Nanobody mutations against a bacterial NifU family protein

This site on a bacterial NifU family protein poses a mixed chemical problem: its helices and an adjoining loop set charged side chains, mostly acidic, beside nonpolar ones, and a nanobody must accommodate both. All structures here are computed rather than measured, as is every verdict on whether a mutation strengthens, weakens or maintains binding.

Target: MTNDPLTITDAADASETTDTESDSEVTFEPIDLDTLNETIEYIRPALQSDGGDMVLLGANEGKVTIQLVGACGGCPMSTMTLTAGIERILRDRVPGVNEVIAV

Starting nanobody: QVQLVESGGGVVQPGRSLRLSCAASGFTSDLIIEGWYRQAPGKQRELVASINIVFGTINYADSVKGRFTISRDNSKNTMYLQMNSLKPEDTAVYYCATKVWEDGETPQYWGQGTQVTVSS

Predicted structure:
Amino acid sequence: MTNDPLTITDAADASETTDTESDSEVTFEPIDLDTLNETIEYIRPALQSDGGDMVLLGANEGKVTIQLVGACGGCPMSTMTLTAGIERILRDRVPGVNEVIAV
Amino acid sequence: QVQLVESGGGVVQPGRSLRLSCAASGFTSDLIIEGWYRQAPGKQRELVASINIVFGTINYADSVKGRFTISRDNSKNTMYLQMNSLKPEDTAVYYCATKVWEDGETPQYWGQGTQVTVSS
Repeated sequence: MTNDPLTITDAADASETTDTESDSEVTFEPIDLDTLNETIEYIRPALQSDGGDMVLLGANEGKVTIQLVGACGGCPMSTMTLTAGIERILRDRVPGVNEVIAV
Repeated sequence: QVQLVESGGGVVQPGRSLRLSCAASGFTSDLIIEGWYRQAPGKQRELVASINIVFGTINYADSVKGRFTISRDNSKNTMYLQMNSLKPEDTAVYYCATKVWEDGETPQYWGQGTQVTVSS
């Protein structure tokens, strides 16, 4: 009479078949915060060379929120150009980042 | 690890031109800022021109704007300073420098310097 393959243990099984929370079509890879902070420190001297700086305000659901401050952070055209550059760098280097929002 | 070698300095008459080169080798890492600095005898070293590699912006000291042009050839890892309309006040040792990202730090490396003398 046979055994019943359905009465199995399954703690490890949950991590195999449906490992990671793949329960939605829109999945967010978690932002790698250590890499995010390292990449921000790579960018910071370049901003400071132009008299600016940035403050990390948050990182959630693929979005990184920053504030550009200092001489270059107050100019709208400069802010837009810098934000685009920062977004490109963070998306290239930081797992989980999809966009950067400057406030 | 990063080594910078300047060349192109010399003695010239006022109004003439020189082109300095800075060849970089030993790269392992991301460049942040490259630049030219100069130091005249008895004076502090001052920035002449810089390229912000991260954002692509260029800055010049006011005293050289319109006369000097910084540029870079990425395929050769070489930075240039074209110096036109040279004046005796431009006489100095010129240094190239680069700031890099290296294992969580941003060290700055310097070349040995090349002498530029502008005199009649």

Residues are numbered sequentially along each chain, not by an antibody scheme. Every mutation is in the nanobody, and each mutant is made from and compared with the running best.

1. Q: In the nanobody's CDR2 loop, Thr57 and Asn59 both hydrogen-bond to target Asp50. What do T57Y and N59Q do? A: The mutant is predicted to bind more tightly and becomes the running best. Tyr57 keeps the hydrogen bond and lies against target Asp50, Pro76 and Met77, while Gln59 bonds to the target's Gly74 backbone and touches Pro76. Nanobody Asn52 gives up its Asp50 bond and its packing against target Ala46. Wider coverage of the target loop may explain the gain, though neither mutation is tested alone.

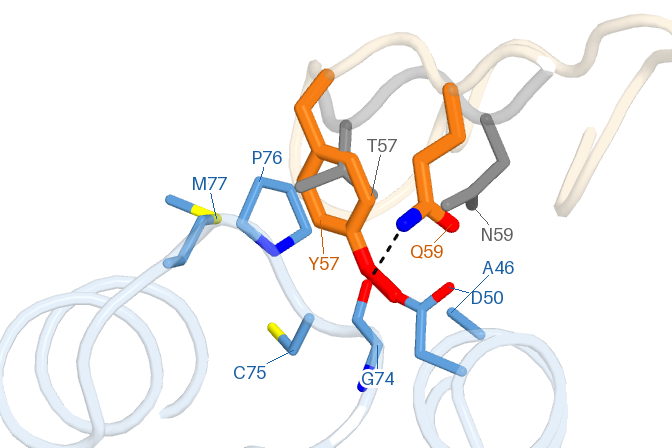
T57Y and N59Q near target Asp50, Gly74, Pro76 and Met77, with old side chains gray, new ones orange and target residues blue. Here and below, any dashes link polar atoms that lie close in one sampled model; a bond that most other predictions lack is treated as absent in the text.

2. Q: Gly104 in CDR3 has no steady contact with the target. What follows from G104R? A: Predicted affinity falls steeply, and no reliable bound structure emerges. Lost side-chain contacts cannot explain this; perhaps the loop in its present form accommodates arginine poorly.

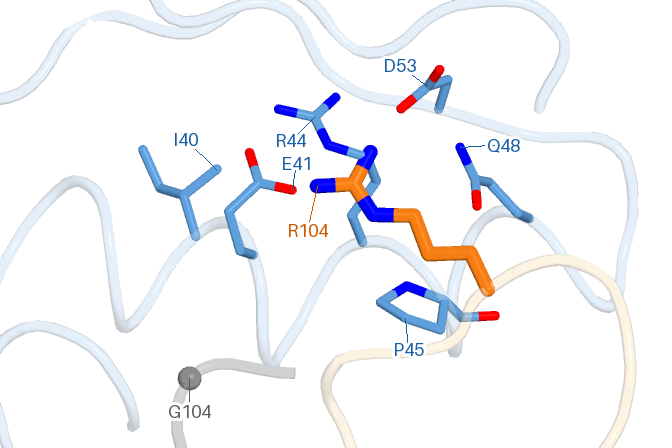
G104R overlaid on the earlier pose, near target Glu41, Arg44, Pro45 and Gln48.

3. Q: Nanobody Asn52 hydrogen-bonds to the backbone of target Ala46, and Thr106 rests on target Pro45. How do N52V and T106R fare? A: The mutant is expected to be a much weaker binder, with an uncertain placement. Valine cannot make that side-chain bond and arginine may crowd Pro45, so either could be responsible.

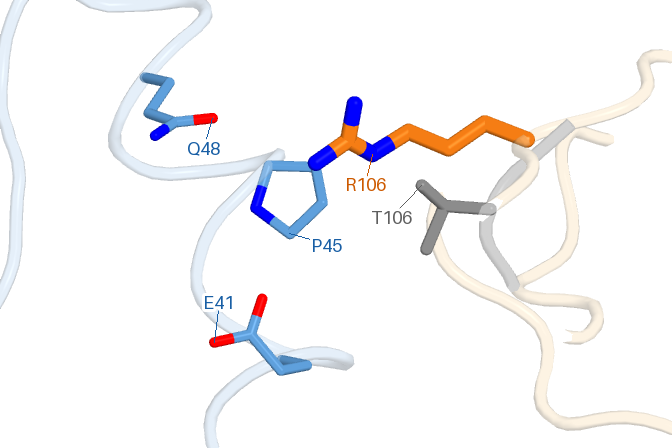
T106R beside target Glu41, Pro45 and Gln48.

4. Q: Trp101 in CDR3 lies against target Glu38, Glu41 and Tyr42. What is the effect of W101R? A: It is predicted to impair binding severely, leaving no dependable contacts to inspect. The nearby glutamates apparently do not make arginine an adequate replacement for the broad ring in this version of the loop.

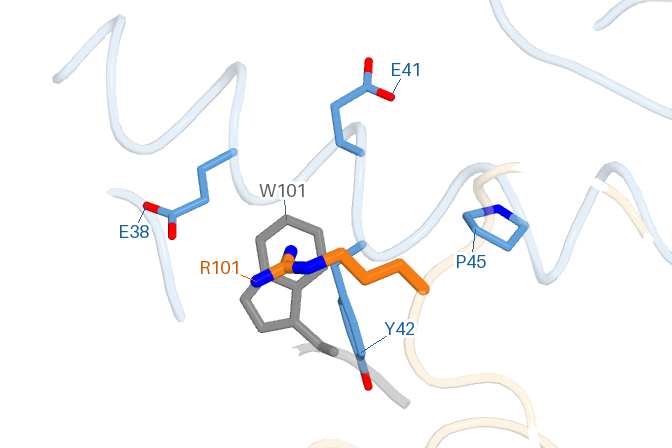
W101R overlaid on the earlier pose, with target Glu38, Glu41 and Tyr42.

5. Q: Nanobody Lys99 only grazes target Pro45. What if K99Y accompanies W101K, which replaces the ring on target Glu38, Glu41 and Tyr42? A: The pair is predicted to bind far more weakly, and its position is unresolved. Lost tryptophan packing or added bulk at position 99 might unsettle CDR3.

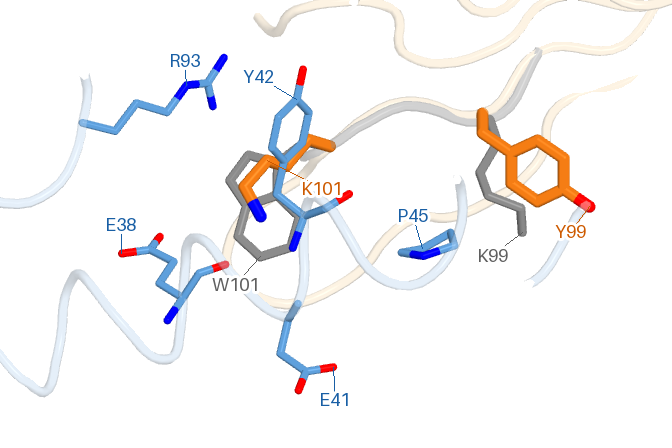
K99Y and W101K overlaid on the earlier pose, near target Glu38, Glu41, Tyr42 and Pro45.

6. Q: Leu31 in CDR1 brushes target Tyr42, while Val54 in CDR2 sits against target Tyr42 and Ala46. What comes of L31W and V54L? A: Predicted affinity falls sharply, with no trustworthy model of the complex. Both side chains grow, so crowding against the helix is plausible, but their effects cannot be separated.

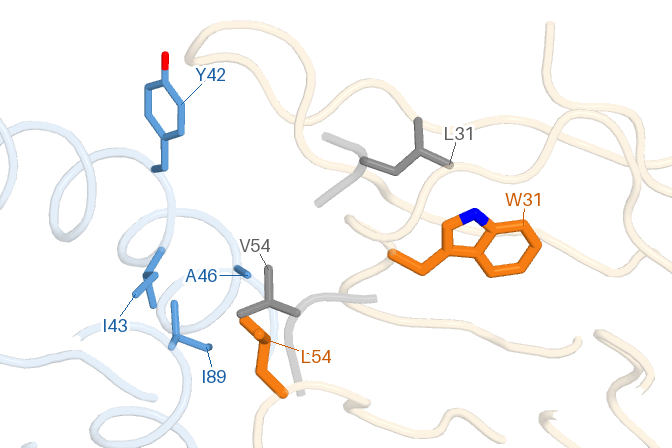
L31W and V54L with target Tyr42, Ile43, Ala46 and Ile89.

7. Q: Nanobody Phe55 contacts target Ile43, Ala46, Leu47, Met77, Leu82 and Ile86, and Tyr57 meets target Asp50, Pro76 and Met77. What happens with F55R and Y57R? A: A far weaker binder is expected, and it finds no convincing placement. A likely cost is putting a charge into the nonpolar patch around position 55, although the loss of Tyr57 may contribute.

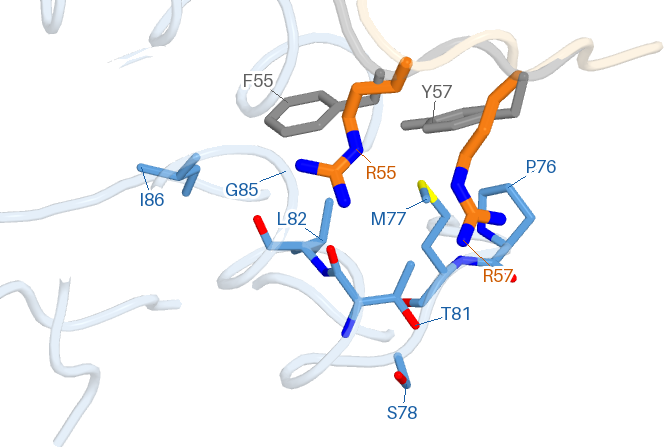
F55R and Y57R overlaid on the earlier pose, near target Pro76, Met77, Leu82 and Ile86.

8. Q: Nanobody Gln59 engages target Gly74 and Pro76, and Trp101 covers target Glu38, Glu41 and Tyr42. What about Q59N with W101Y? A: Together they are predicted to impair binding greatly, and the new contacts are uncertain. Each keeps its chemical class but shrinks, possibly falling short of its partners.

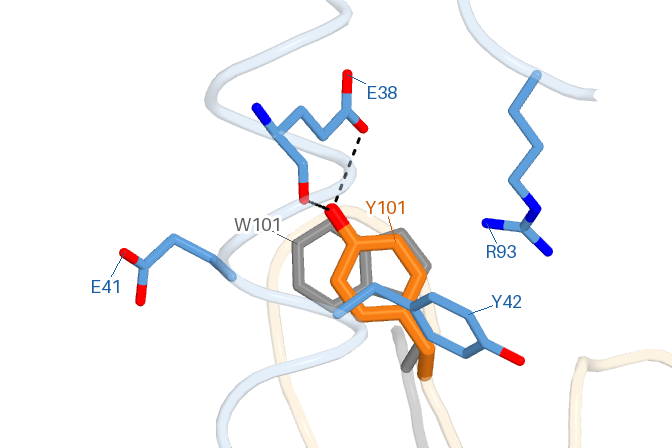
W101Y beside target Glu38, Glu41 and Tyr42.

9. Q: F55I and Y57L replace the rings on the target's nonpolar patch and on its Asp50, Pro76 and Met77. How does binding respond? A: The mutant is predicted to bind much more weakly and cannot be positioned reliably. Hydrophobicity alone seems insufficient: ring shape, the bond to Asp50 or both may matter.

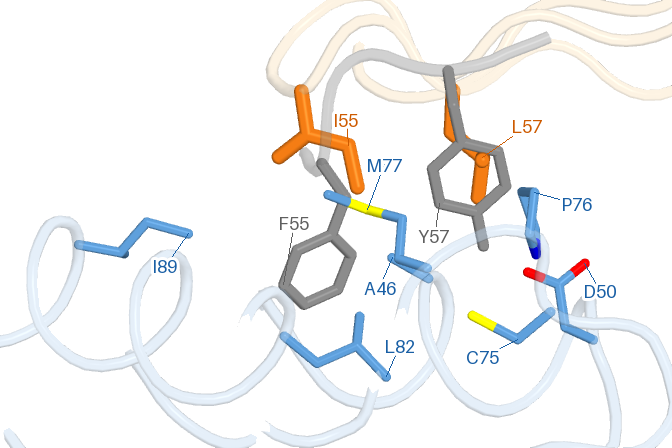
F55I and Y57L overlaid on the earlier pose, with target Ala46, Asp50, Met77 and Leu82.

10. Q: Asp30 in CDR1 touches target Tyr42 and forms a salt bridge with target Arg93, while Asn52 bonds to the target's Ala46 backbone. What do D30W and N52V bring? A: Predicted affinity falls a long way, with no clear binding geometry. Each mutation removes a group needed for a polar interaction, which may account for the loss.

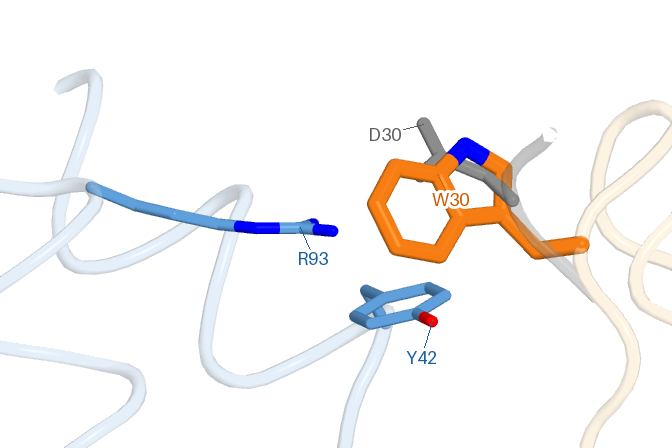
D30W with target Tyr42 and Arg93.

11. Q: Pro107 in CDR3 makes no lasting target contact. What does P107V do? A: It is predicted to improve binding and is carried forward. Val107 also lacks steady contact, while nanobody Gln59 switches its hydrogen bond from target Gly74 to Asp50. The contacts offer no clear explanation, though removing proline's backbone constraint may let CDR3 settle differently.

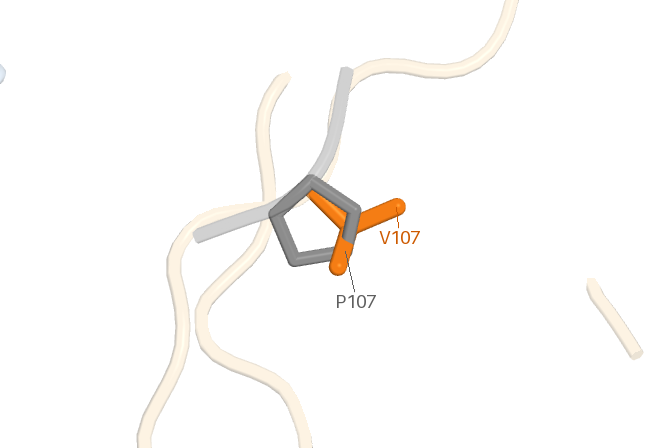
P107V, with no target residue close enough to draw.

12. Q: With Val107 in place, nanobody Gly104 still has no regular target partner. How does G104A fare? A: The mutant is expected to be a much weaker binder, and its bound arrangement is unclear. Alanine might restrict the loop while offering no compensating interaction.

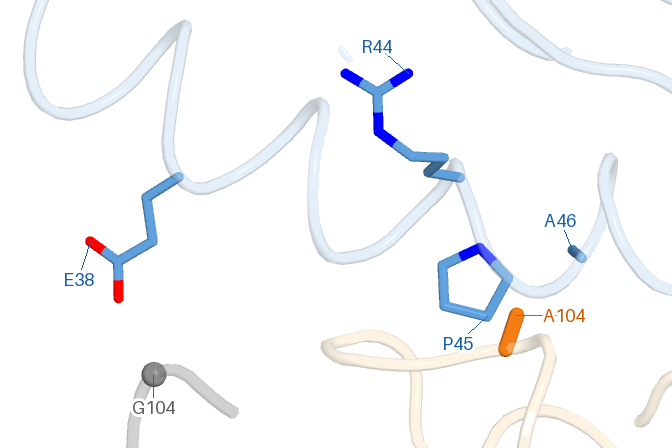
G104A overlaid on the earlier pose, near target Glu38, Arg44 and Pro45.

13. Q: Nanobody Trp101 still lies on target Glu38, Glu41 and Tyr42, and Gly104 remains unengaged. What happens when W101R and G104R are combined? A: Predicted affinity rises greatly, making this the running best. Arg101 forms a salt bridge with target Glu38 and lies along Glu41 and Tyr42. Arg104 forms another with target Asp34 and touches Glu38, and nanobody Gln59 regains its bond to target Gly74. Charge pairing with the acidic helix probably helps. Each arginine alone is predicted to be very harmful with Pro107 present, so the gain may depend on their pairing, on Val107 or on both.

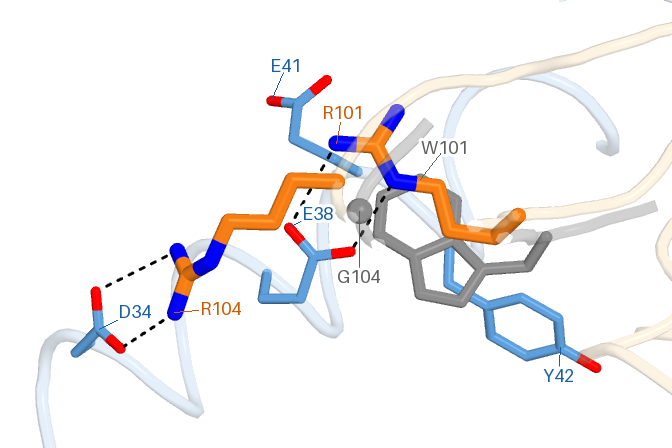
W101R and G104R with target Asp34, Glu38, Glu41 and Tyr42.

14. Q: Nanobody Asp30 pairs with target Arg93 and contacts target Tyr42. What is the result of D30F? A: The mutant is predicted to bind more weakly. Phe30 touches both residues but cannot form the salt bridge, suggesting that charge is worth more here than a larger nonpolar surface.

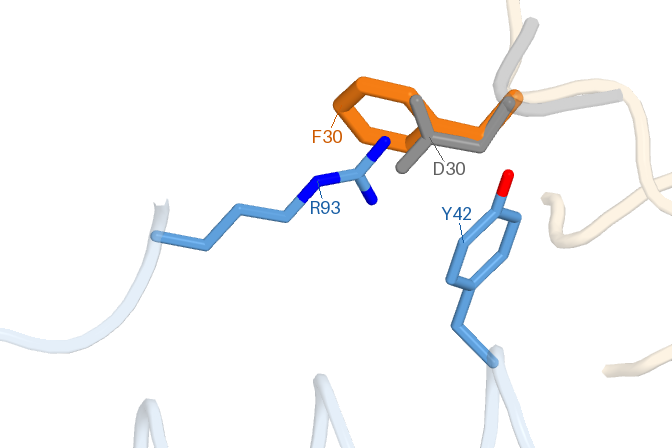
D30F beside target Tyr42 and Arg93.

15. Q: Nanobody Tyr57 now bonds to target Asp50 and also contacts Cys75, Pro76 and Met77. What if Y57N joins D30W, at the position facing target Tyr42 and Arg93? A: A weaker binder is expected. Trp30 keeps both neighbours without the salt bridge, and Asn57 keeps only the Asp50 bond. Nanobody Gln59 moves its backbone partner from target Gly74 to Ser49, and Asn52 regains packing against target Ala46. The missing salt bridge is a plausible cause, as with D30F, but Y57N is not isolated.

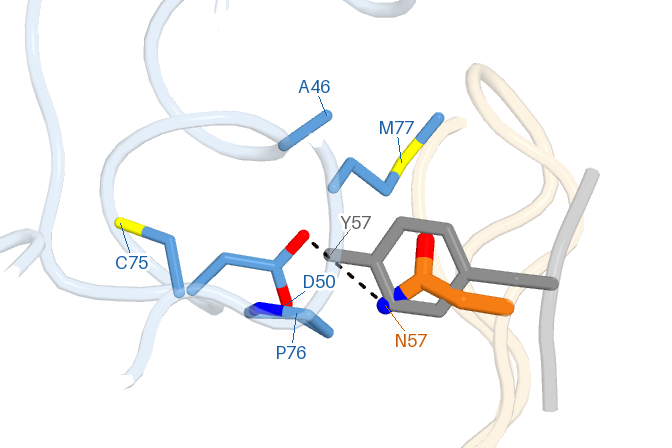
Y57N near target Asp50, Cys75, Pro76 and Met77.

16. Q: Nanobody Asn52 bonds to the target's Ala46 backbone, and Val54 fits against target Tyr42, Ile43 and Ala46. Where do N52L and V54I lead? A: They are predicted to impair binding heavily, and no well-defined complex results. Leucine cannot supply the hydrogen bond, and isoleucine may be too large for the space.

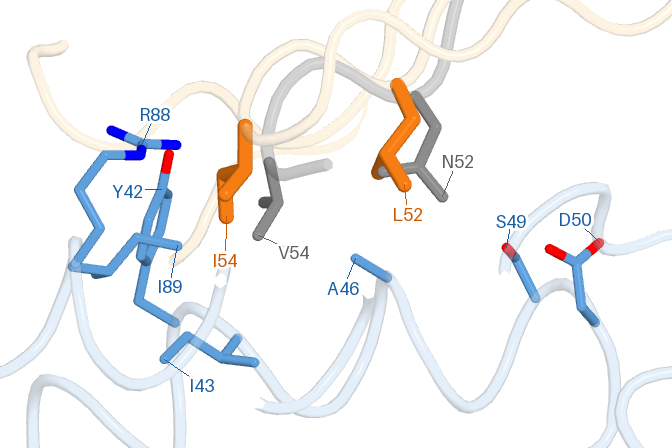
N52L and V54I overlaid on the earlier pose, with target Tyr42, Ile43, Ala46 and Asp50.

17. Q: Nanobody Tyr57 bonds to target Asp50 and leans on Cys75, Pro76 and Met77 of the target loop. What does Y57H do? A: Predicted affinity is about unchanged, and the running best keeps tyrosine. His57 retains the Asp50 bond without the packing, and nanobody Gln59 loses its bond to target Gly74. This suggests that those loop contacts are dispensable in this setting.

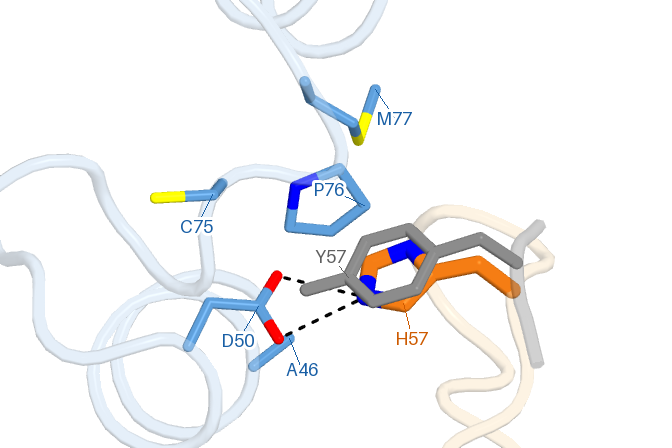
Y57H with target Asp50, Cys75, Pro76 and Met77.

The overall best is mutant 13, which carries T57Y, N59Q, W101R, G104R and P107V. Its interface is modelled with confidence, and it is predicted to bind far more tightly than the starting nanobody.

Final nanobody: QVQLVESGGGVVQPGRSLRLSCAASGFTSDLIIEGWYRQAPGKQRELVASINIVFGYIQYADSVKGRFTISRDNSKNTMYLQMNSLKPEDTAVYYCATKVREDRETVQYWGQGTQVTVSS

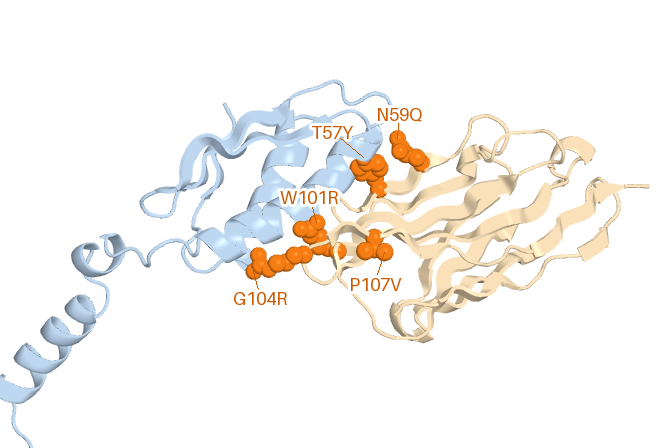
The final complex, with the target pale blue, the nanobody pale orange and side chains that differ from the start as orange spheres.

For this target, the predictions favor a nonpolar core flanked by matched charges. Nanobody Phe55 covers the patch around target Ile43, Leu47, Leu82 and Ile86, while Ile32 and Val54 rest on target Tyr42 and Ala46. Arginines at nanobody positions 101 and 104 meet target Glu38 and Asp34, and are favored together, alongside Val107. An acidic residue at position 30 suits target Arg93. Hydrogen bonds complete the fit: nanobody Asn52 to the target's Ala46 backbone, and tyrosine or histidine at position 57 to target Asp50.

The predictions argue against aromatic residues at position 30, alanine at 104, and either CDR3 arginine alone while Pro107 remains. They also discourage nonpolar replacements for Asn52, larger residues at 54, and charged or aliphatic substitutes at 55 and 57, although those warnings rest on paired mutations.